The target was an Lrp/AsnC family transcriptional regulator from Aquamicrobium sp.

Target sequence: QATALAQAVGASPASCWRRIKLLESRGVLGKTVRLVDPEKVNKGITVICQIKMKSHDHEARTKFEEFINNSTNAIECYSISGEWDYLIIFILENINEFHDFLMNNILQHKSVYNSSSHFALKRVKYSTSIPV

Starting nanobody, numbered sequentially along the chain: QVQLVESGGGLVQAGGSLRLSCGASGTTSPLYSMGWYRQASGKQRELVASITIDGRTNYADSVKGRFTISRDNAKNTVYLQMNSLKPEDTAVYYCKAVERTGSTMNGYWGQGTQVTVSS

Here is the predicted structure of the unmutated complex.
Amino acid sequence: QATALAQAVGASPASCWRRIKLLESRGVLGKTVRLVDPEKVNKGITVICQIKMKSHDHEARTKFEEFINNSTNAIECYSISGEWDYLIIFILENINEFHDFLMNNILQHKSVYNSSSHFALKRVKYSTSIPV
Amino acid sequence: QVQLVESGGGLVQAGGSLRLSCGASGTTSPLYSMGWYRQASGKQRELVASITIDGRTNYADSVKGRFTISRDNAKNTVYLQMNSLKPEDTAVYYCKAVERTGSTMNGYWGQGTQVTVSS
């Protein structure tokens, strides 16, 4: 809350609120979100999935990226260098759910050649803070 | 390295039947799942049917009631019995297998077999 922040930095709550709103208006601060423990909402597996595309043309990549952006179980997707074209982080309930999504959606996508996936065994570190 | 070889494709009259087979080599363990995709000329590839190692099946709506997928885990072989065939079933049918090795899941494709259904 602004009151606790104001006390920590020696400023009024109103001053802190104004400064926060200024940073938000300038695009420095994004929206506030709450973190969810995946296990407490029955999302018990994390899958690290790499995708190889059939082609590297712009239209194919745009359509695939739109598909991933619309996929609710995909929480991160990076275009990467090297042998694979994309790395995607999925959070799902179980291995069968991932397998079904892989077969029905990912591998059926016309731009996708193949995939290689790893199930995460342990989340060793997770942080949303940016070291600046 | 898993390799898949399809067989059983061919030409058949509408209303007829075909049975596709796909054998996997390059592994001694049963594959996590196996299945069939098809691609008709000028169309996108679609999943036809899949079956997991424990027998759970999934079918495209367009083939439910007409096609039956089965597997022989000892031979790492998947079969697709195709009954009441229609001209719109004409396509190249590709075998797909998913291998699970510990915490890794990898896919493999066969070369494809042509199925042509004449009216």

Every structure and binding outcome here is a prediction from a modeled interface, not a measurement.

Our calculations indicated that the first trial, p.Asn58Tyr with p.Met105Leu in the binder, was about neutral toward complex formation. In CDR2, Tyr58 only grazed the target's Asn104, to which Asn58 had hydrogen-bonded. In CDR3, leucine kept methionine's packing against target Phe98 and Phe119 and its backbone bond to Ser117. The starting sequence remained the working design.

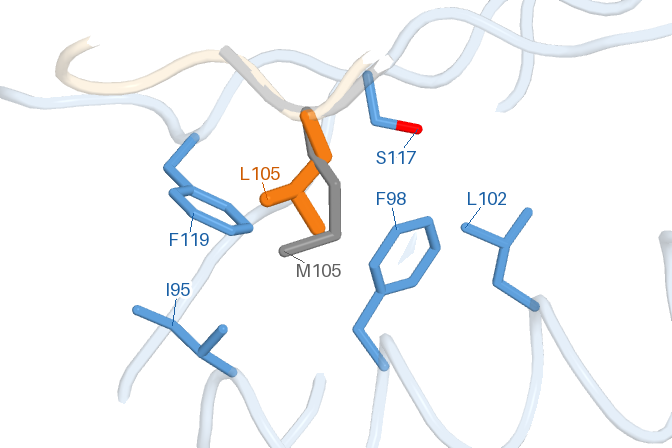
The p.Met105Leu change near target Phe98, Ser117 and Phe119, with the old side chain gray, the new one orange and target residues blue. Dashes in these pictures mark polar contacts in a single prediction; the text counts only contacts that most of the models share.

The predicted shift in binding for p.Ser103Tyr was essentially none. Both residues lay against target Leu121 and made a backbone-to-backbone hydrogen bond with Phe119, so the ring seemed to add little.

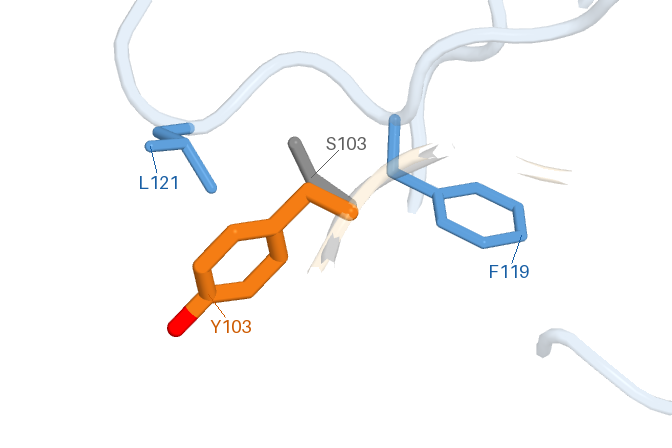
The p.Ser103Tyr change beside target Phe119 and Leu121.

The p.Gly107Glu variant was predicted to bind about as well as the working design. Glutamate kept the backbone bond to target Asn114, packed against Leu102, Leu107 and Ser115, and hydrogen-bonded to Ser115, while binder Arg56 lost its packing on target Asn96. The cost of placing a charge beside two leucines may have canceled the gains.

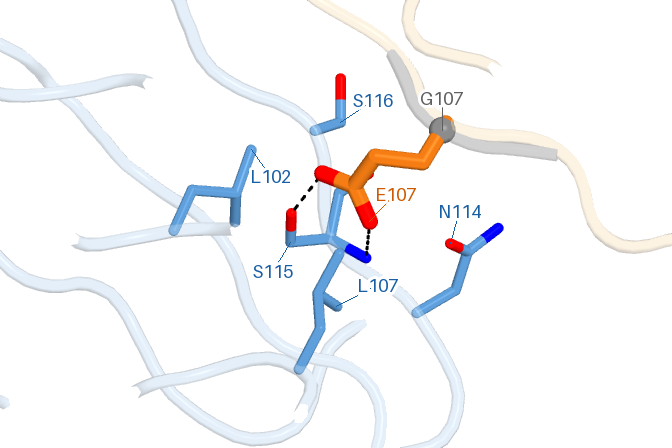
The p.Gly107Glu change among target Leu102, Leu107, Asn114 and Ser115.

As I read the predictions, p.Ser33Val with p.Ser50Phe was a large loss for binding. Ser33 had packed against and hydrogen-bonded to target His99, while Ser50 had only brushed Met103. The variant could not be placed on the target with confidence, leaving no new contacts to show which change was responsible.

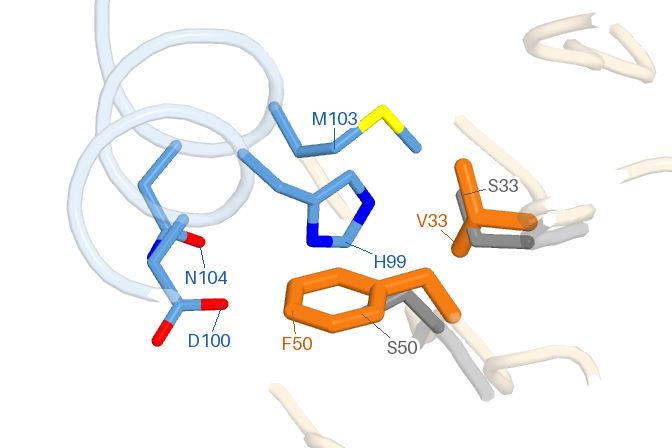
The p.Ser33Val and p.Ser50Phe changes with target His99, Asp100, Met103 and Asn104.

With p.Met105Ser present, the binder's hold was expected to loosen sharply. No reliable bound arrangement emerged. Methionine had rested against target Phe98 and Phe119, as had leucine in the first trial, so a small polar serine probably could not cover this aromatic patch.

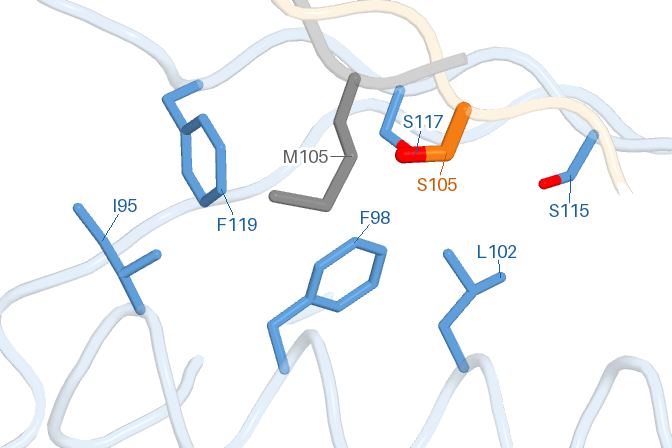
The p.Met105Ser change with target Ile95, Phe98, Leu102 and Phe119.

Under p.Gly107Ser, the modeled interface became stronger. Serine preserved the backbone bond to target Asn114 and added a side-chain hydrogen bond to the same residue. A small, neutral hydroxyl plausibly offered polar contact without the cost of glutamate's charge. The change entered the working design.

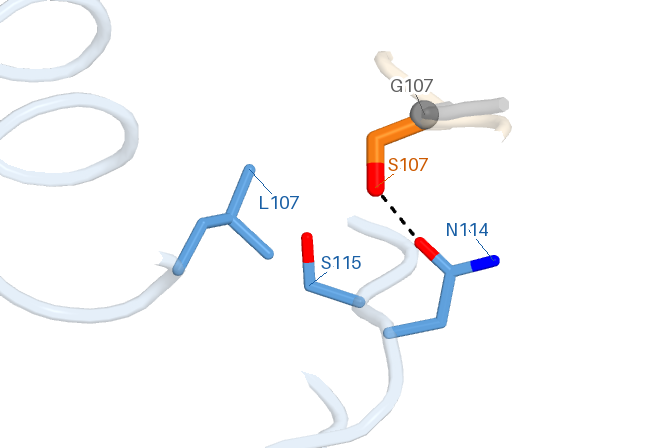
The p.Gly107Ser change beside target Leu107, Asn114 and Ser115.

Our calculations indicated that p.Ser50Trp favored complex formation. Where serine had hardly reached target Met103, tryptophan spread across His99, Asp100 and Met103 on the target helix and hydrogen-bonded to Asn104. That apparently outweighed lost packing between binder Leu47 and target Met103, and between binder Val98 and target His99. It also suggested that bulk at position 50 did not by itself explain the earlier phenylalanine result. Trp50 was carried forward.

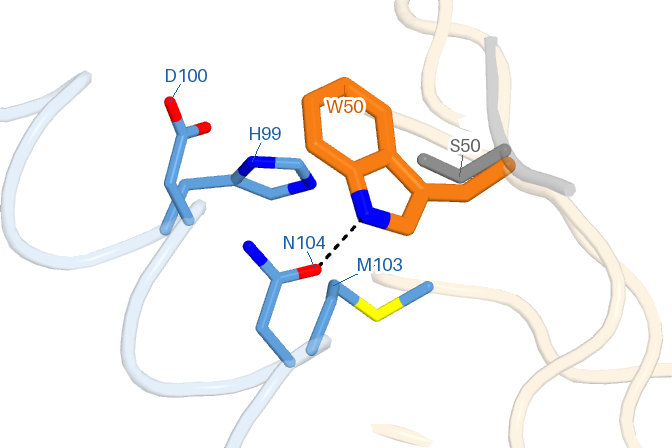
The p.Ser50Trp change beside target His99, Asp100, Met103 and Asn104.

The predicted shift in binding for p.Tyr32Thr with p.Asn58Asp was a decrease. Tyr32 had hydrogen-bonded to target Asn96 and leaned on His99, whereas threonine made no lasting contact. Asp58 gave up the bond to target Asn104, and a backbone bond between binder Ser107 and target Ser115 also went. Either change could have contributed, and neither was kept.

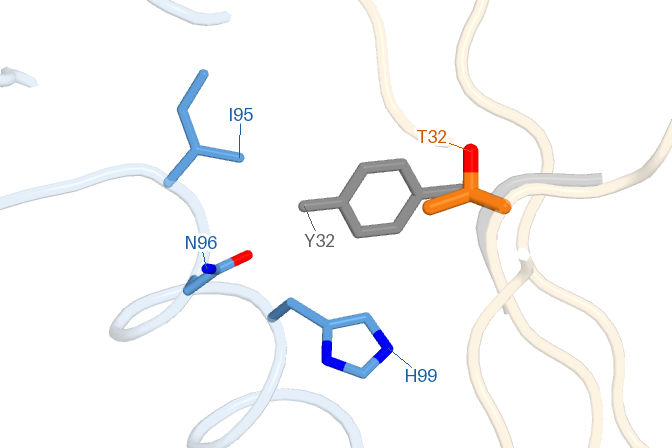
The p.Tyr32Thr change near target Ile95, Asn96 and His99.

The variant carrying p.Arg100Gly and p.Tyr108His was predicted to bind worse. Glycine lost arginine's faint contact with target Ile95 and Phe119, position 108 skimmed target Asn114 either way, and binder Met105 gained packing on target His99. These small differences did not readily explain the result.

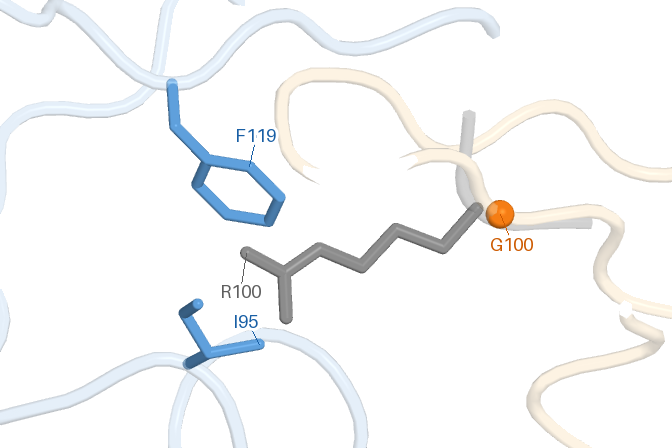
The p.Arg100Gly change near target Ile95 and Phe119.

To my eye, p.Tyr32Ile with p.Ser33Asn was a large loss for predicted binding. Asn33 kept the hydrogen bond to target His99 and also reached Met103, but Ile32 lost the bond to target Asn96 and most of the contact with His99. Binder Arg45, Arg56 and Asn58 each lost a contact too, hinting at a wider disturbance.

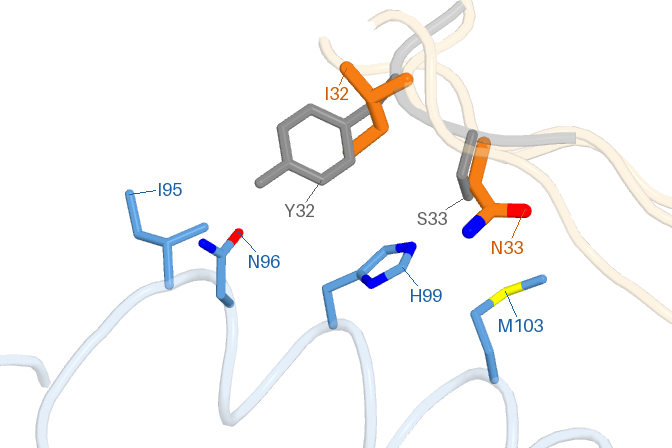
The p.Tyr32Ile and p.Ser33Asn changes with target Asn96, His99 and Met103.

With p.Lys96Leu and p.Val98Leu present, the binder's hold was expected to tighten. Leu96 gave up lysine's hydrogen bond to target Asn114 but still packed against Met103 and Leu107, now without a charge. Leu98 settled against target Leu102 and Met103, which valine had scarcely reached. Nearby contacts shifted: binder Thr52 gained target His99, binder Arg100 and Met105 gained target Ile95, and the losses included Met105's packing on target Phe98 and Tyr32's bond to target Asn96. A better hydrophobic match was the likely benefit, though neither leucine was tested alone. Both joined the working design.

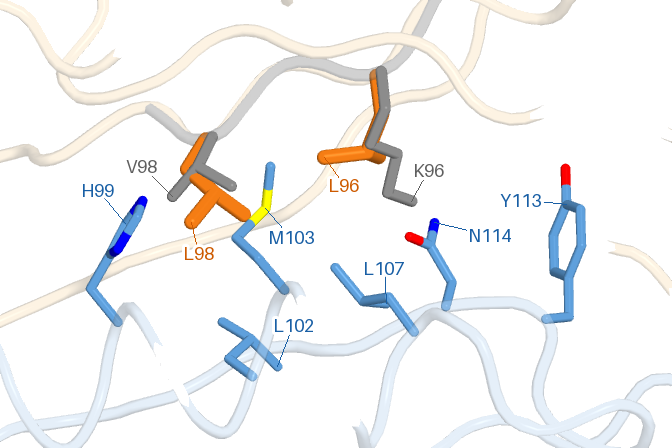
The p.Lys96Leu and p.Val98Leu changes near target Leu102, Met103, Leu107 and Asn114.

Under p.Ser33Asn and p.Met105Leu, the modeled interface became weaker. This time Asn33 touched target Met103 but lost His99, as did binder Trp50 and Thr52. Leu105 held on to target Ser117 and Phe119 while trading Ile95 for Phe98 and His99. Since leucine had been tolerated in the first trial, disruption around position 33 seemed the likelier cause, though an unproven one.

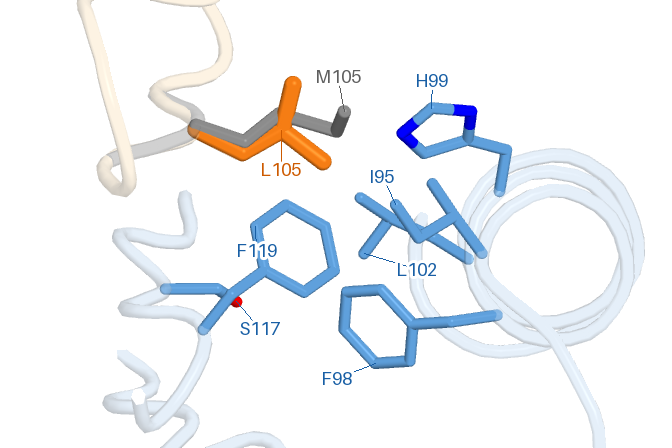
The p.Met105Leu change among target Ile95, Phe98, His99 and Phe119.

Our calculations indicated that p.Gly35Tyr with p.Asn106His strongly disfavored complex formation. Locally, both gained contacts: Tyr35 bonded to target His99 and pressed on Met103, while His106 kept target Ser116 and added Trp84 and the Ser115 backbone. In the binder's framework, however, Arg45 lost its bonds to the backbone of target Leu107 and Val112, and Leu47 came off target Asn104. The added bulk may have shifted how the binder sat.

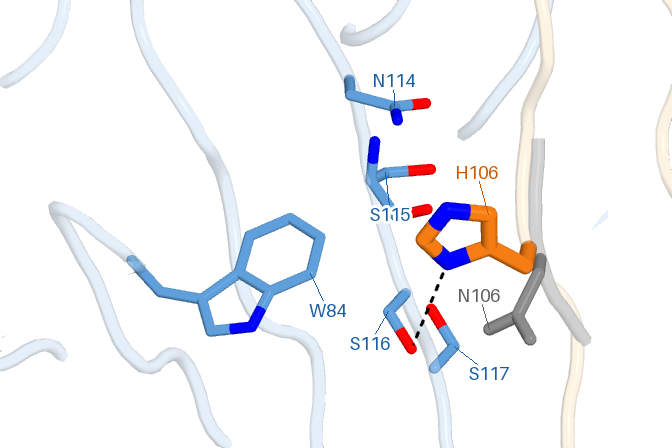
The p.Asn106His change beside target Trp84, Ser115 and Ser116.

The predicted shift in binding for p.Ser33Arg with p.Leu96Asn was downward. Arginine exchanged serine's hydrogen bond to target His99 for one to Asn96 and a salt bridge with Asp100, while binder Trp50 and Thr52 again lost their packing on that histidine. The binder's new Asn96 hardly met target Met103 and Leu107, where leucine had packed. The added polar contacts apparently did not repay those losses.

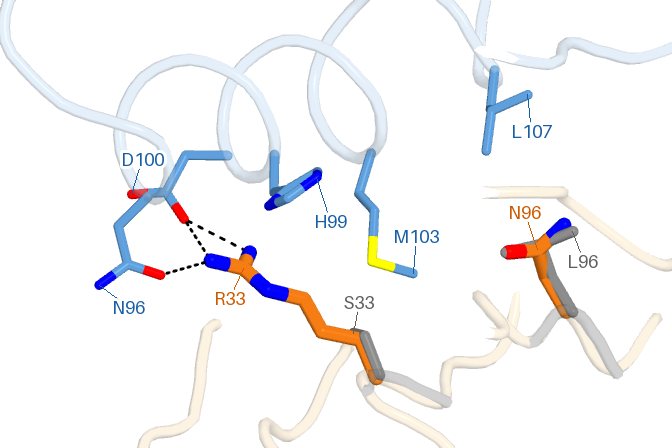
The p.Ser33Arg and p.Leu96Asn changes with target Asn96, His99, Asp100, Met103 and Leu107.

The p.Thr104Gln variant was predicted to bind much like the working design. Glutamine stayed against target His118 and added a hydrogen bond to Ser116. Such bonds often merely replace bonds to water, which may be why this one made little difference. Thr104 stayed.

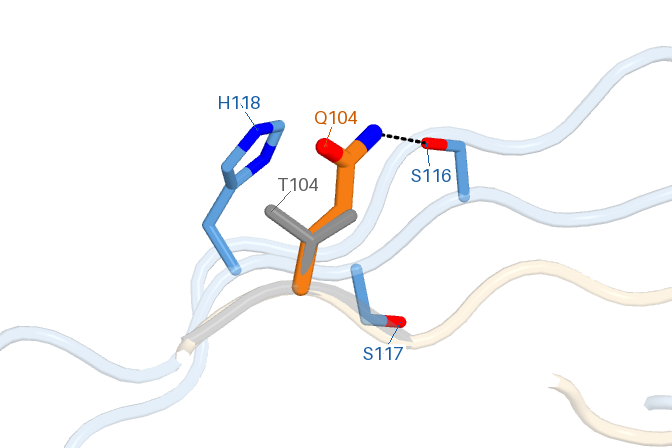
The p.Thr104Gln change alongside target Ser116, Ser117 and His118.

The way I saw it, p.Leu98Tyr with p.Ser107Lys was a large predicted loss for binding. In the working design, Ser107 by now bonded to target Asn114 and Ser115 through both backbone and side chain. Lysine kept a bond to Asn114 but lost the rest of that network. Tyr98 retained target Leu102 and Met103 and extended to Leu107, which binder Leu96 no longer packed against. The larger side chains may have crowded the same patch.

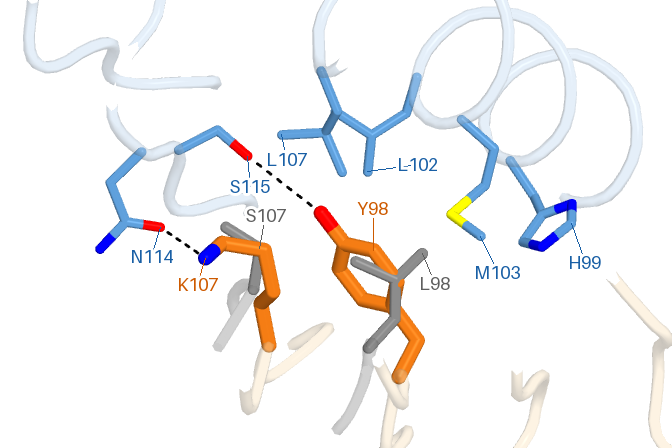
The p.Leu98Tyr and p.Ser107Lys changes among target Leu102, Met103, Leu107, Asn114 and Ser115.

With p.Gly35Asp present, the binder's hold was expected to loosen greatly. Aspartate pressed against target Met103, which glycine had only grazed, and binder Thr52, Asn58 and Arg100 lost contacts with target His99, Asn104 and Ile95, respectively. A carboxylate is a poor partner for methionine, and together with the Tyr35 trial, this suggested little room for a side chain here.

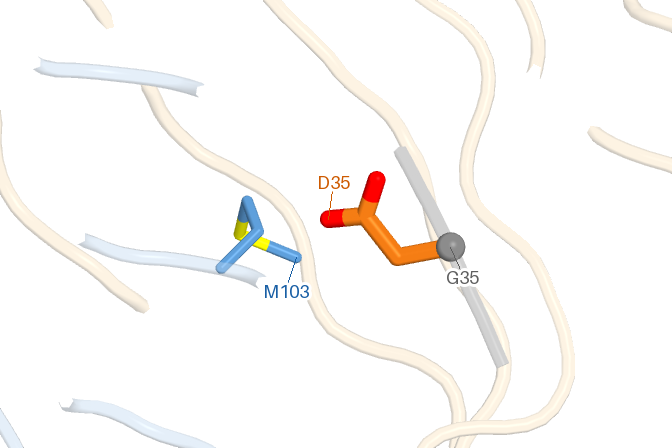
The p.Gly35Asp change next to target Met103.

Under p.Ser103Leu and p.Ser107Trp, the modeled interface became far weaker. Leu103 kept the backbone bond to target Phe119 and added packing on Phe119 and Leu121. Trp107 touched target Leu102, Leu107, Val112, Asn114 and Ser115 but made none of serine's hydrogen bonds. Because position 103 had tolerated tyrosine, tryptophan was the more probable cause, although the trial did not isolate it.

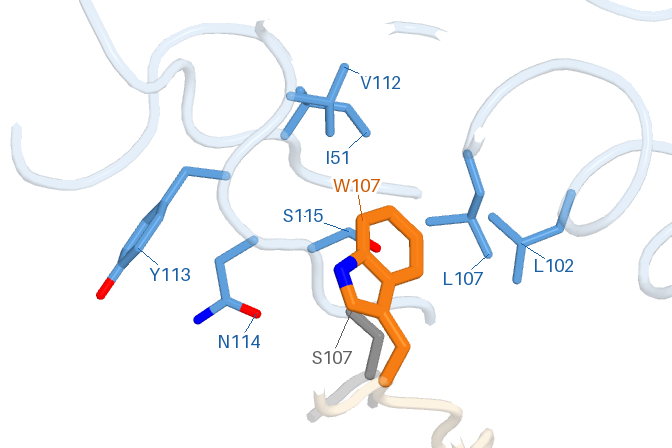
The p.Ser107Trp change among target Leu102, Leu107, Val112, Asn114 and Ser115.

The best design overall carried p.Ser50Trp, p.Lys96Leu, p.Val98Leu and p.Gly107Ser. It was predicted to bind far better than the starting nanobody, and its interface was modeled with confidence.

Final sequence: QVQLVESGGGLVQAGGSLRLSCGASGTTSPLYSMGWYRQASGKQRELVAWITIDGRTNYADSVKGRFTISRDNAKNTVYLQMNSLKPEDTAVYYCLALERTGSTMNSYWGQGTQVTVSS

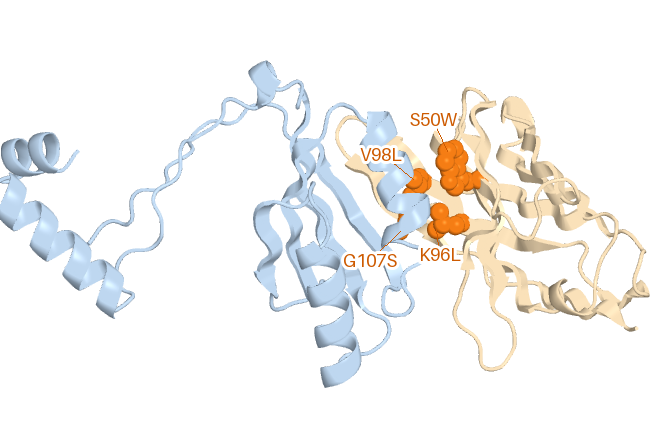
The whole final complex, with the target pale blue, the binder pale orange and side chains that differ from the start as orange spheres.

The predictions favored a binder that covered the hydrophobic surface on and beside the target's helix. That meant tryptophan at binder position 50, over target His99, Asp100 and Met103, and the leucine pair at 96 and 98, against target Leu102, Met103 and Leu107. Binder position 105 called for a sizable nonpolar side chain, such as methionine, near target Phe119.

They also favored CDR3 hydrogen bonds along the target strand from Asn114 to Phe119, made by the backbone of binder positions 103, 105 and 107 and reinforced by a small serine at 107. The side chains at 103 and 104 had more freedom. The best-ranked design kept binder Tyr32 and Ser33 against target His99, and framework Arg45 bonded to the target's backbone.

The clearest things to avoid were serine at binder position 105 and aspartate in place of Gly35. Paired changes also cautioned, less directly, against bulk at 35, lysine or tryptophan at 107, a short polar residue at 96, and replacing Tyr32 or Ser33. Extra contacts alone did not ensure better predicted binding, especially when established hydrogen bonds were lost to make them.